# Mutating a minibinder against a bS18 acetyltransferase

The target is [ribosomal protein bS18]-alanine N-acetyltransferase from Neptunomonas.

Target sequence: MVEFSLLCEGNIASIMPIETRLFAEECWSEGQVKSQLNNPRCLNLAVSISKELLGFVLVSSVLDEAELYQIAILPKAQGLGLATSLLHELVNRLKDLGITRLMLEVRETNTAAVKLYTSFGFVLDGCRKGYYTSLQGREDALLYSYQII

Starting binder sequence: SSPAKIIADIEAYFAGFDLKIVFEVVREFLESLEEEGDLEEKVEAFAEELDERLGGKLDEPEFRAFMRILRKVAEFSEDEKEELRRLVDEKIAQ

Computed backbone of the complex, before any changes:
């Protein structure tokens, strides 16, 4: 059974290996994750099966808009629709909080994430040129949004 | 899009920091909007100014949240900007 829960400091030990594995040089530090989990303007959800944390999403809000900072599903759990299920749960919780718009920025080369977002119903709003830096140079950010309701 | 709600968001996001410094930077940003200039350049510059005045202690999420706060402030009507300026002045004088 797929279960959703709020992340807390007790989850940091489970989150950090996922961060390192999936985000490499863009992974957040333990301190950054701790700060996110303790911020009252943030909504941070885990997805689990049989009490095993398999993925998470980190979100913040300002006024009636939210930004998705990270979404992660462990490779062994990919292909099960968990990312889509997590996004649906997130949107339902944001709606209950009065949030009307969910925004995100993603590397243009992150094709798996772009496909997830477009398939979910995010709309491309624009692009920030050279927003991301990398060992290979600069890379544009794609800006997506999702209207809640 | 209420000025009072932005004050509350600032207090929540930056509770572990010197809030007087945070509000001073917001006030300076509001004053900068009366002058010509590229908005995104201003937003980034004022976020960097905040980080510097707070001793380089902003994490990436806090830095991005501040930039989003400034963008929302720039979208306020003139009446909303005036109300925000008043509220910020009150917080600084506190």
């Amino acid at each position: 059974m797929v279960e959703f829960s709020l992340l807390c400091e007790g989850n940091i030990a489970s989150i950090m290996p996922i961060e390192t594995r999936l985000f490499a040089e863009e992974c957040w530090s333990e301190g950054q994750v701790k700060s996110q989990l303790n911020n009252p303007r943030c909504l941070n959800l885990a997805v689990s099966i049989s009490k095993e944390l398999l993925g998470f999403v980190l979100v913040s809000s300002v006024l009636d808009e939210a930004e998705l900072y990270q979404i992660a599903i462990l490779p062994k759990a990919q292909g099960l629709g968990l990312a889509t299920s997590l996004l649906h749960e997130l949107v339902n919780r944001l709606k209950d909080l009065g949030i009307t718009r969910l925004m995100l920025e993603v590397r243009e080369t992150n094709t798996a994430a772009v496909k997830l977002y477009t398939s979910f119903g995010f709309v491309l709003d624009g692009c920030r040129k050279g927003y991301y830096t990398s060992l290979q140079g600069r890379e544009d950010a794609l800006l997506y949004s999702y209207q809640i309701i | 899009s209420s000025p009072a709600k932005i004050i509350a968001d600032i207090e929540a996001y930056f509770a572990g920091f010197d809030l007087k410094i945070v509000f001073e930077v917001v006030r300076e940003f509001l004053e900068s909007l009366e002058e010509e200039g590229d908005l995104e350049e201003k937003v980034e510059a004022f976020a960097e100014e905040l980080d510097e005045r707070l001793g380089g202690k902003l994490d990436e999420p806090e830095f991005r949240a501040f930039m989003r706060i400034l963008r929302k402030v720039a979208e306020f009507s003139e009446d909303e900007k005036e109300e925000l300026r008043r509220l910020v002045d009150e917080k600084i004088a506190q």

Every structure and outcome here is a computational prediction, and none comes from an experiment.

## Helix 1 and helix 4 of the binder

The first mutation, Ser2 to Arg, is predicted to improve binding. Both side chains only graze the target's Leu63 from helix 1, so the contacts do not explain the gain. This mutant becomes the parent sequence.

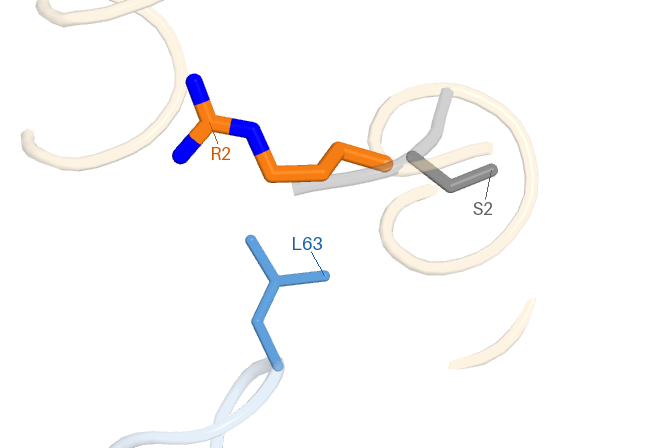
Ser2 to Arg beside target Leu63, with the old side chain in gray, the new one in orange and target residues in blue. Only one of the repeated predictions is pictured each time, with dashes for its possible hydrogen bonds; the text counts only contacts that most of the models share.

For Arg64 to Lys, in helix 4, the predicted verdict is little change. Lysine still rests against the target's Tyr69 but loses arginine's salt bridge to target Glu67, which suggests that this bridge is dispensable. The parent sequence keeps Arg64.

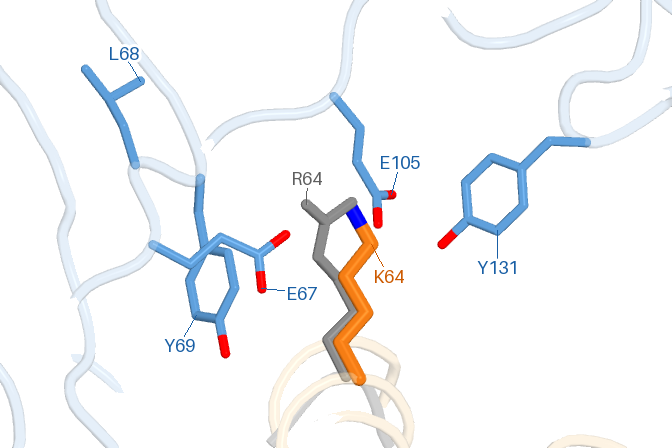
Arg64 to Lys, with target Glu67, Tyr69 and Glu105.

With Tyr13 to His, in helix 1, predicted binding improves greatly. Tyrosine lies against target Asn39, Arg41, Ser60 and Ser61, hydrogen bonding to Ser60 and the Ser61 backbone. Histidine keeps the Arg41 contact and the backbone bond, gives up Ser60 and gains a hydrogen bond to Asn39. Binder Ala12 also settles against target Pro40. The smaller ring, with its two nitrogens, seems better suited to this polar site. His13 joins the parent sequence.

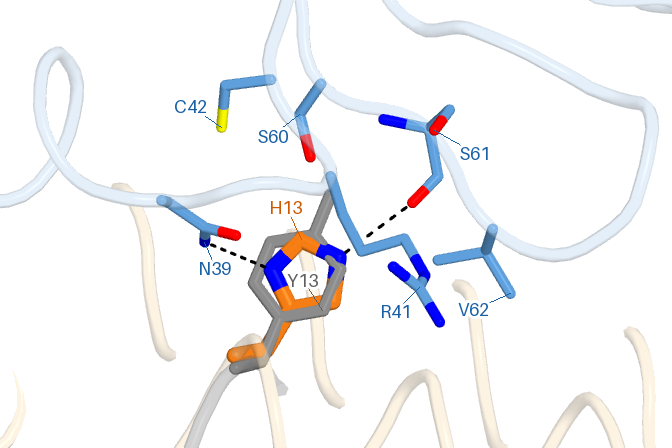
Tyr13 to His, with target Asn39, Arg41, Ser60 and Ser61.

Calculations indicate that Ile69 to Tyr, in helix 4, strongly disfavors the complex. Either residue sits against the target's Val62, but contacts shift elsewhere. Despite some new ones, binder His13 loses its bond to the target's Ser61 backbone, and binder Ala12 and Arg68 leave target Pro40 and Met103. The bulky ring may push the binder out of position. Ile69 stays.

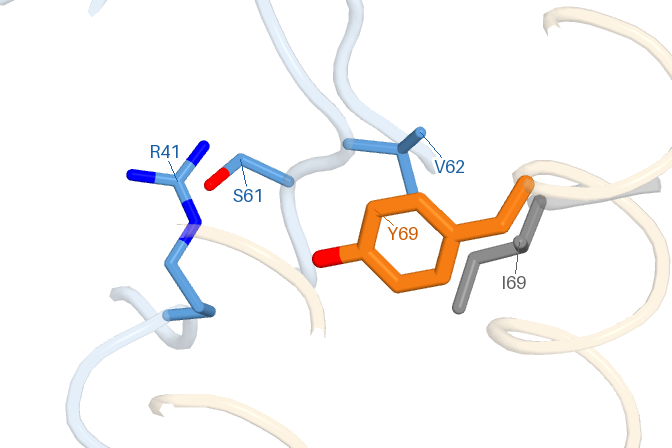
Ile69 to Tyr, with target Arg41, Ser61 and Val62.

The predicted consequence of His13 to Ser is much weaker binding. Serine only brushes the target's Asn39, losing both of histidine's hydrogen bonds and its contact with target Arg41. It is probably too short to span the site, and the parent sequence is unchanged.

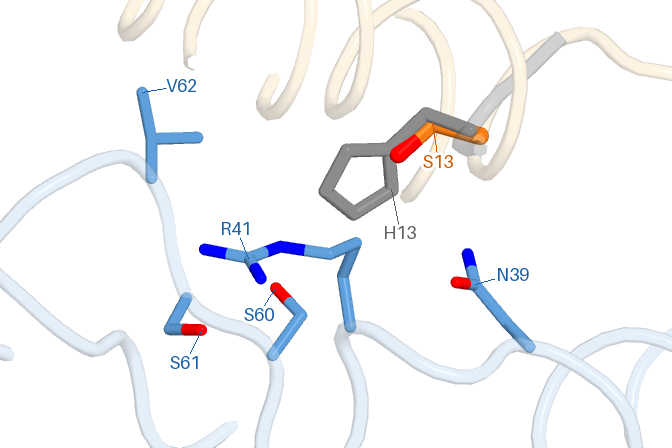
His13 to Ser, with target Asn39, Arg41 and Ser61.

## Helix 4 and the adjoining loop

Met67 to Glu proves inconsequential in the prediction. The binder's methionine has no steady target contact, whereas glutamate forms a salt bridge with target Arg128. Binder Arg64 also trades target Tyr69 for a bridge to Glu105. Such pairs may gain little because charged groups must shed water to form them. Met67 is retained.

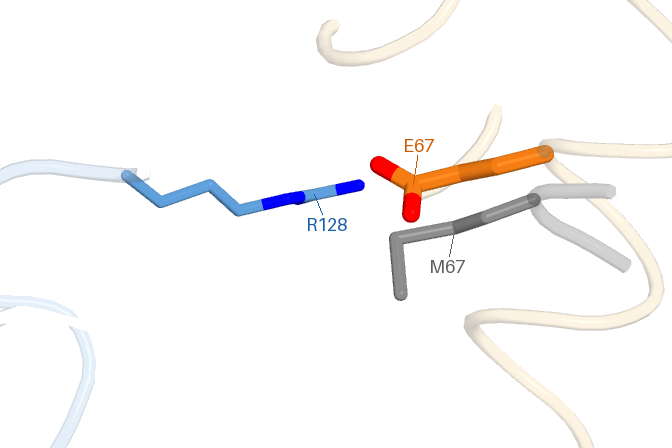
Met67 to Glu, with target Arg128.

When His13 to Gln is combined with Pro61 to Ile, predicted binding deteriorates sharply. Glutamine makes only glancing contact with target Asn39 and neither of histidine's hydrogen bonds. In helix 4, isoleucine keeps proline's contacts with target Trp28 and Tyr69 and adds Gln32. The losses at position 13 could account for the result, but the pair does not separate the two effects. Neither mutation is kept.

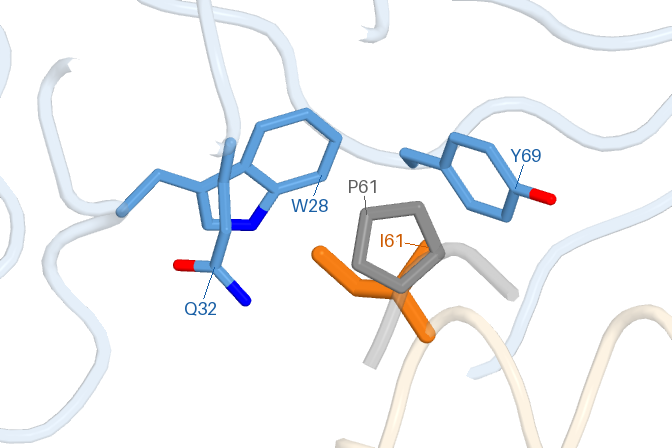
Pro61 to Ile, with target Trp28, Gln32 and Tyr69.

Phe76 to Arg, in the loop after helix 4, is computed to work strongly against complex formation. Phenylalanine lies against the target's Leu63, while arginine finds no lasting partner. Removing nonpolar cover from this leucine is the likely cost, and new polar contacts from binder Arg68 and Lys72 do not repay it. Phe76 stays.

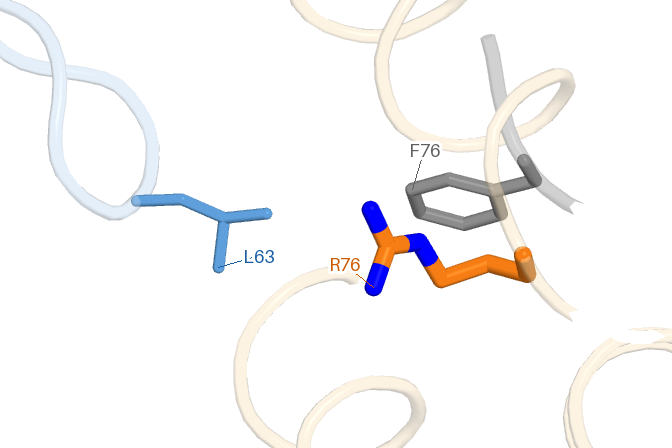
Phe76 to Arg, with target Leu63.

Under the paired mutations Ala65 to Val and Ile69 to Leu, predicted binding holds. Valine, like alanine, only skims target Val62 and Tyr69, and it also brushes Ser60. Leucine takes over isoleucine's contact with target Val62. This stretch of helix 4 appears to tolerate modest aliphatic exchanges, and the parent sequence stands.

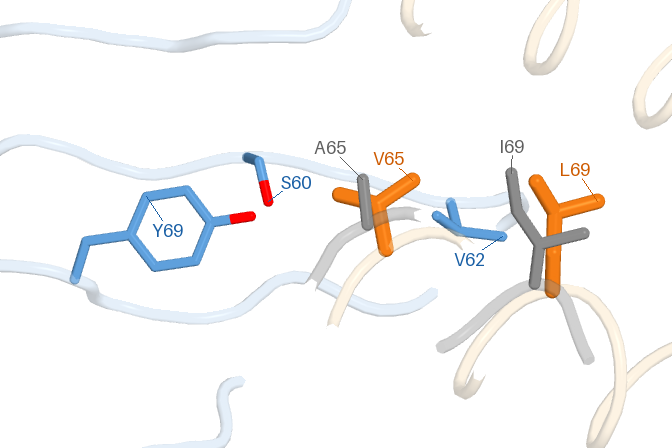
Ala65 to Val and Ile69 to Leu, with target Ser60, Val62 and Tyr69.

## Around the target's Arg41 and Leu63

For His13 to Asn together with Arg68 to Phe, the computed verdict is highly detrimental. Asparagine preserves the hydrogen bond to target Asn39 and the contact with Arg41, but misses the Ser61 backbone. In helix 4, phenylalanine keeps arginine's contacts with target Val62 and Met103 and adds Glu65 and Ala66. The missing bond could be responsible, as could an uncharged ring beside the target's acidic residues. Both mutations are dropped.

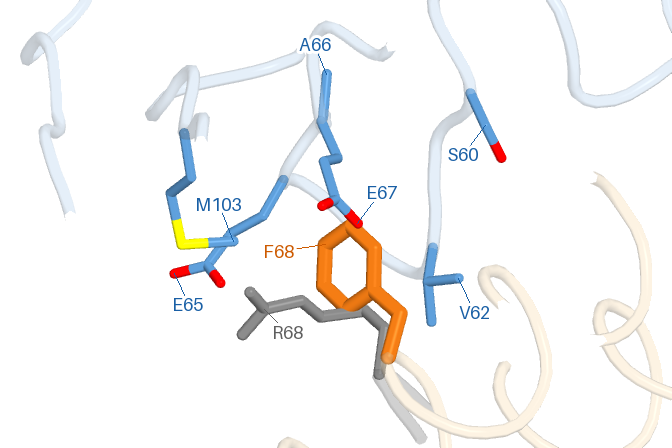
Arg68 to Phe, with target Val62, Glu65, Ala66 and Met103.

With Lys5 to Leu and Phe14 to Met, both in helix 1, predicted binding improves. Leucine touches target Leu63 more lightly than lysine does, and neither residue at position 14 makes steady target contact. Elsewhere, binder Asp9 and Arg68 gain contacts with target Val62 and Glu67, respectively, and binder Lys72 bridges to target Asp64, while binder Arg64 leaves target Tyr69. The benefit may be indirect and cannot be assigned to either mutation alone. Both enter the parent sequence.

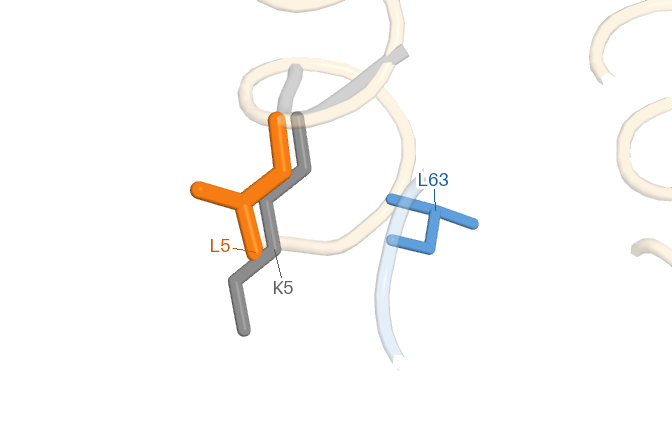
Lys5 to Leu, with target Leu63.

Calculations indicate that His13 to Tyr, which restores the starting residue, strongly disfavors the complex. Tyrosine bonds to the target's Ser61 backbone and lies against Arg41, Ser60 and Ser61. However, histidine's bond to target Asn39 disappears, as does the contact of binder Ala12 with target Pro40, and a new bond from the Ala12 backbone to Asn39 does not compensate. Of the residues tried here, only histidine bonds to both Asn39 and Ser61, which may explain its advantage. It remains in place.

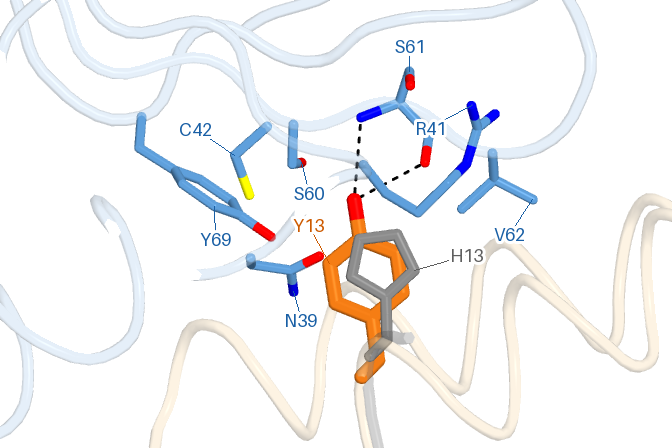
His13 to Tyr, with target Asn39, Arg41, Ser60 and Ser61.

## Charged side chains at the interface

The predicted consequence of Arg64 to Leu with Ile69 to Val is weaker binding. Leucine rests on target Tyr69 but cannot make arginine's salt bridges to target Glu67 and Glu105. Valine still meets target Val62, with one carbon fewer than isoleucine. Since lysine is tolerated at position 64, the cost may lie in the lost positive charge, the smaller residue at 69, or both. The parent sequence is retained.

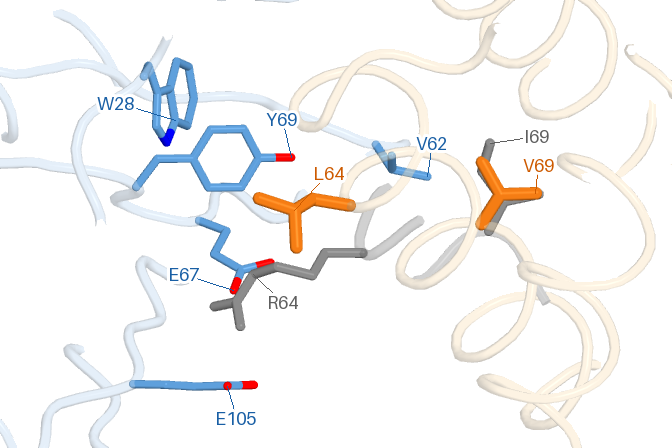
Arg64 to Leu and Ile69 to Val, with target Val62, Glu67, Tyr69 and Glu105.

Lys72 to Ala, in helix 4, makes little difference in the prediction. Lysine lies along target Leu63 and Glu65 and forms salt bridges with Asp64 and Glu65, whereas alanine just grazes Leu63. These bridges evidently add little overall. Lys72 stays.

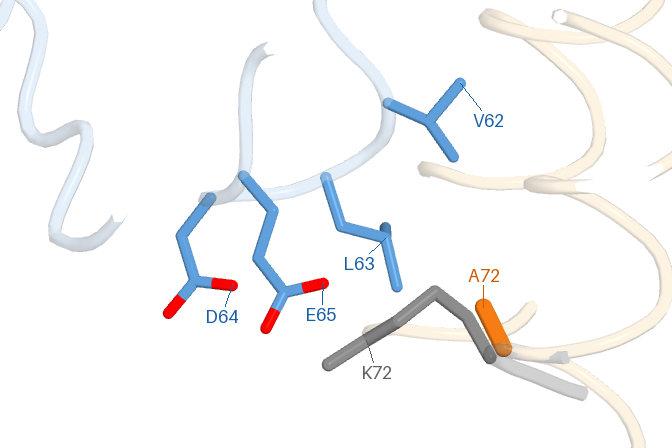
Lys72 to Ala, with target Leu63, Asp64 and Glu65.

With Asp9 to Glu, in helix 1, predicted binding deteriorates. Glutamate keeps the salt bridge to target Arg41, the contact with Val62 and the hydrogen bond to the Leu63 backbone, and it also presses against Leu63. Other contacts rearrange, with binder Ala12, Pro61 and Arg68 losing their packing against target Pro40, Tyr69 and Glu67, respectively. The extra methylene may preserve the local bonds only by shifting the binder. Asp9 is kept.

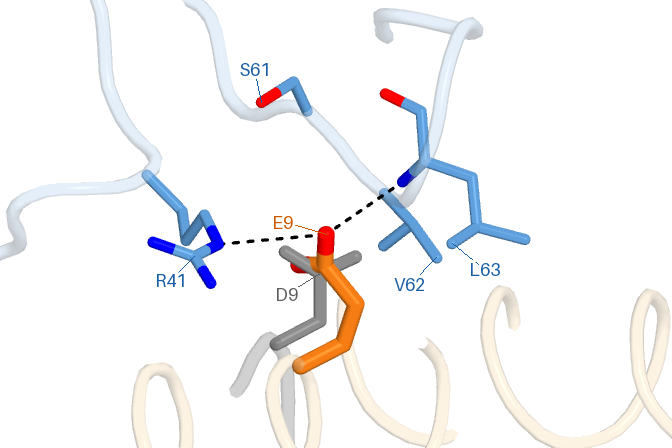
Asp9 to Glu, with target Arg41, Val62 and Leu63.

## What this target wants from a binder

The best design carries Ser2 to Arg, Lys5 to Leu, Tyr13 to His and Phe14 to Met. It is predicted to bind far better than the starting design, with a confidently modelled interface.

Final binder sequence: SRPALIIADIEAHMAGFDLKIVFEVVREFLESLEEEGDLEEKVEAFAEELDERLGGKLDEPEFRAFMRILRKVAEFSEDEKEELRRLVDEKIAQ

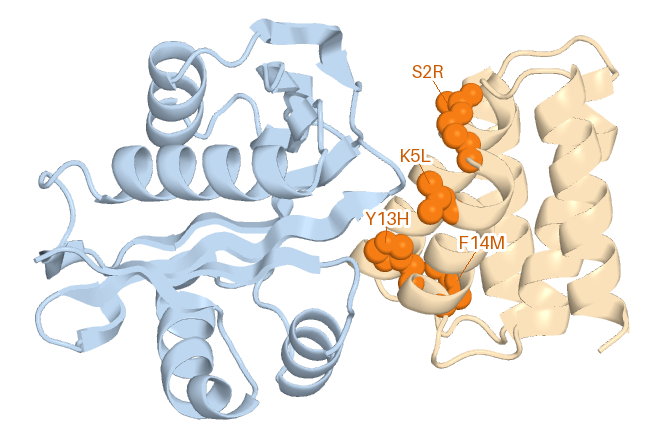
The final complex, with the target in pale blue, the binder in pale orange and side chains that differ from the start as orange spheres.

On helix 1, the predictions favor polar side chains of the right reach. Histidine at binder position 13 links target Asn39 to the Ser61 backbone, and the short aspartate at position 9 joins target Arg41 to the Leu63 backbone. Arg2 and the pair Leu5 and Met14 also help, for less clear reasons.

The target's Val62 and Leu63 appear to want nonpolar partners: a medium-sized aliphatic residue at binder position 69 and phenylalanine at 76, assisted by the untested Ile6. Binder Pro61 rests on target Trp28 and Tyr69, and binder Arg64 and Arg68 face the acidic patch around target Glu67. Keeping these three is prudent, although their unfavorable replacements occur only in double mutants. Adding a salt bridge at binder position 67 or removing those at 72 changes little.

The predictions argue against tyrosine or serine at binder position 13, and less conclusively against glutamine or asparagine there. They also disfavor a longer acid at 9, a bulky tyrosine at 69, and arginine in place of the phenylalanine at 76.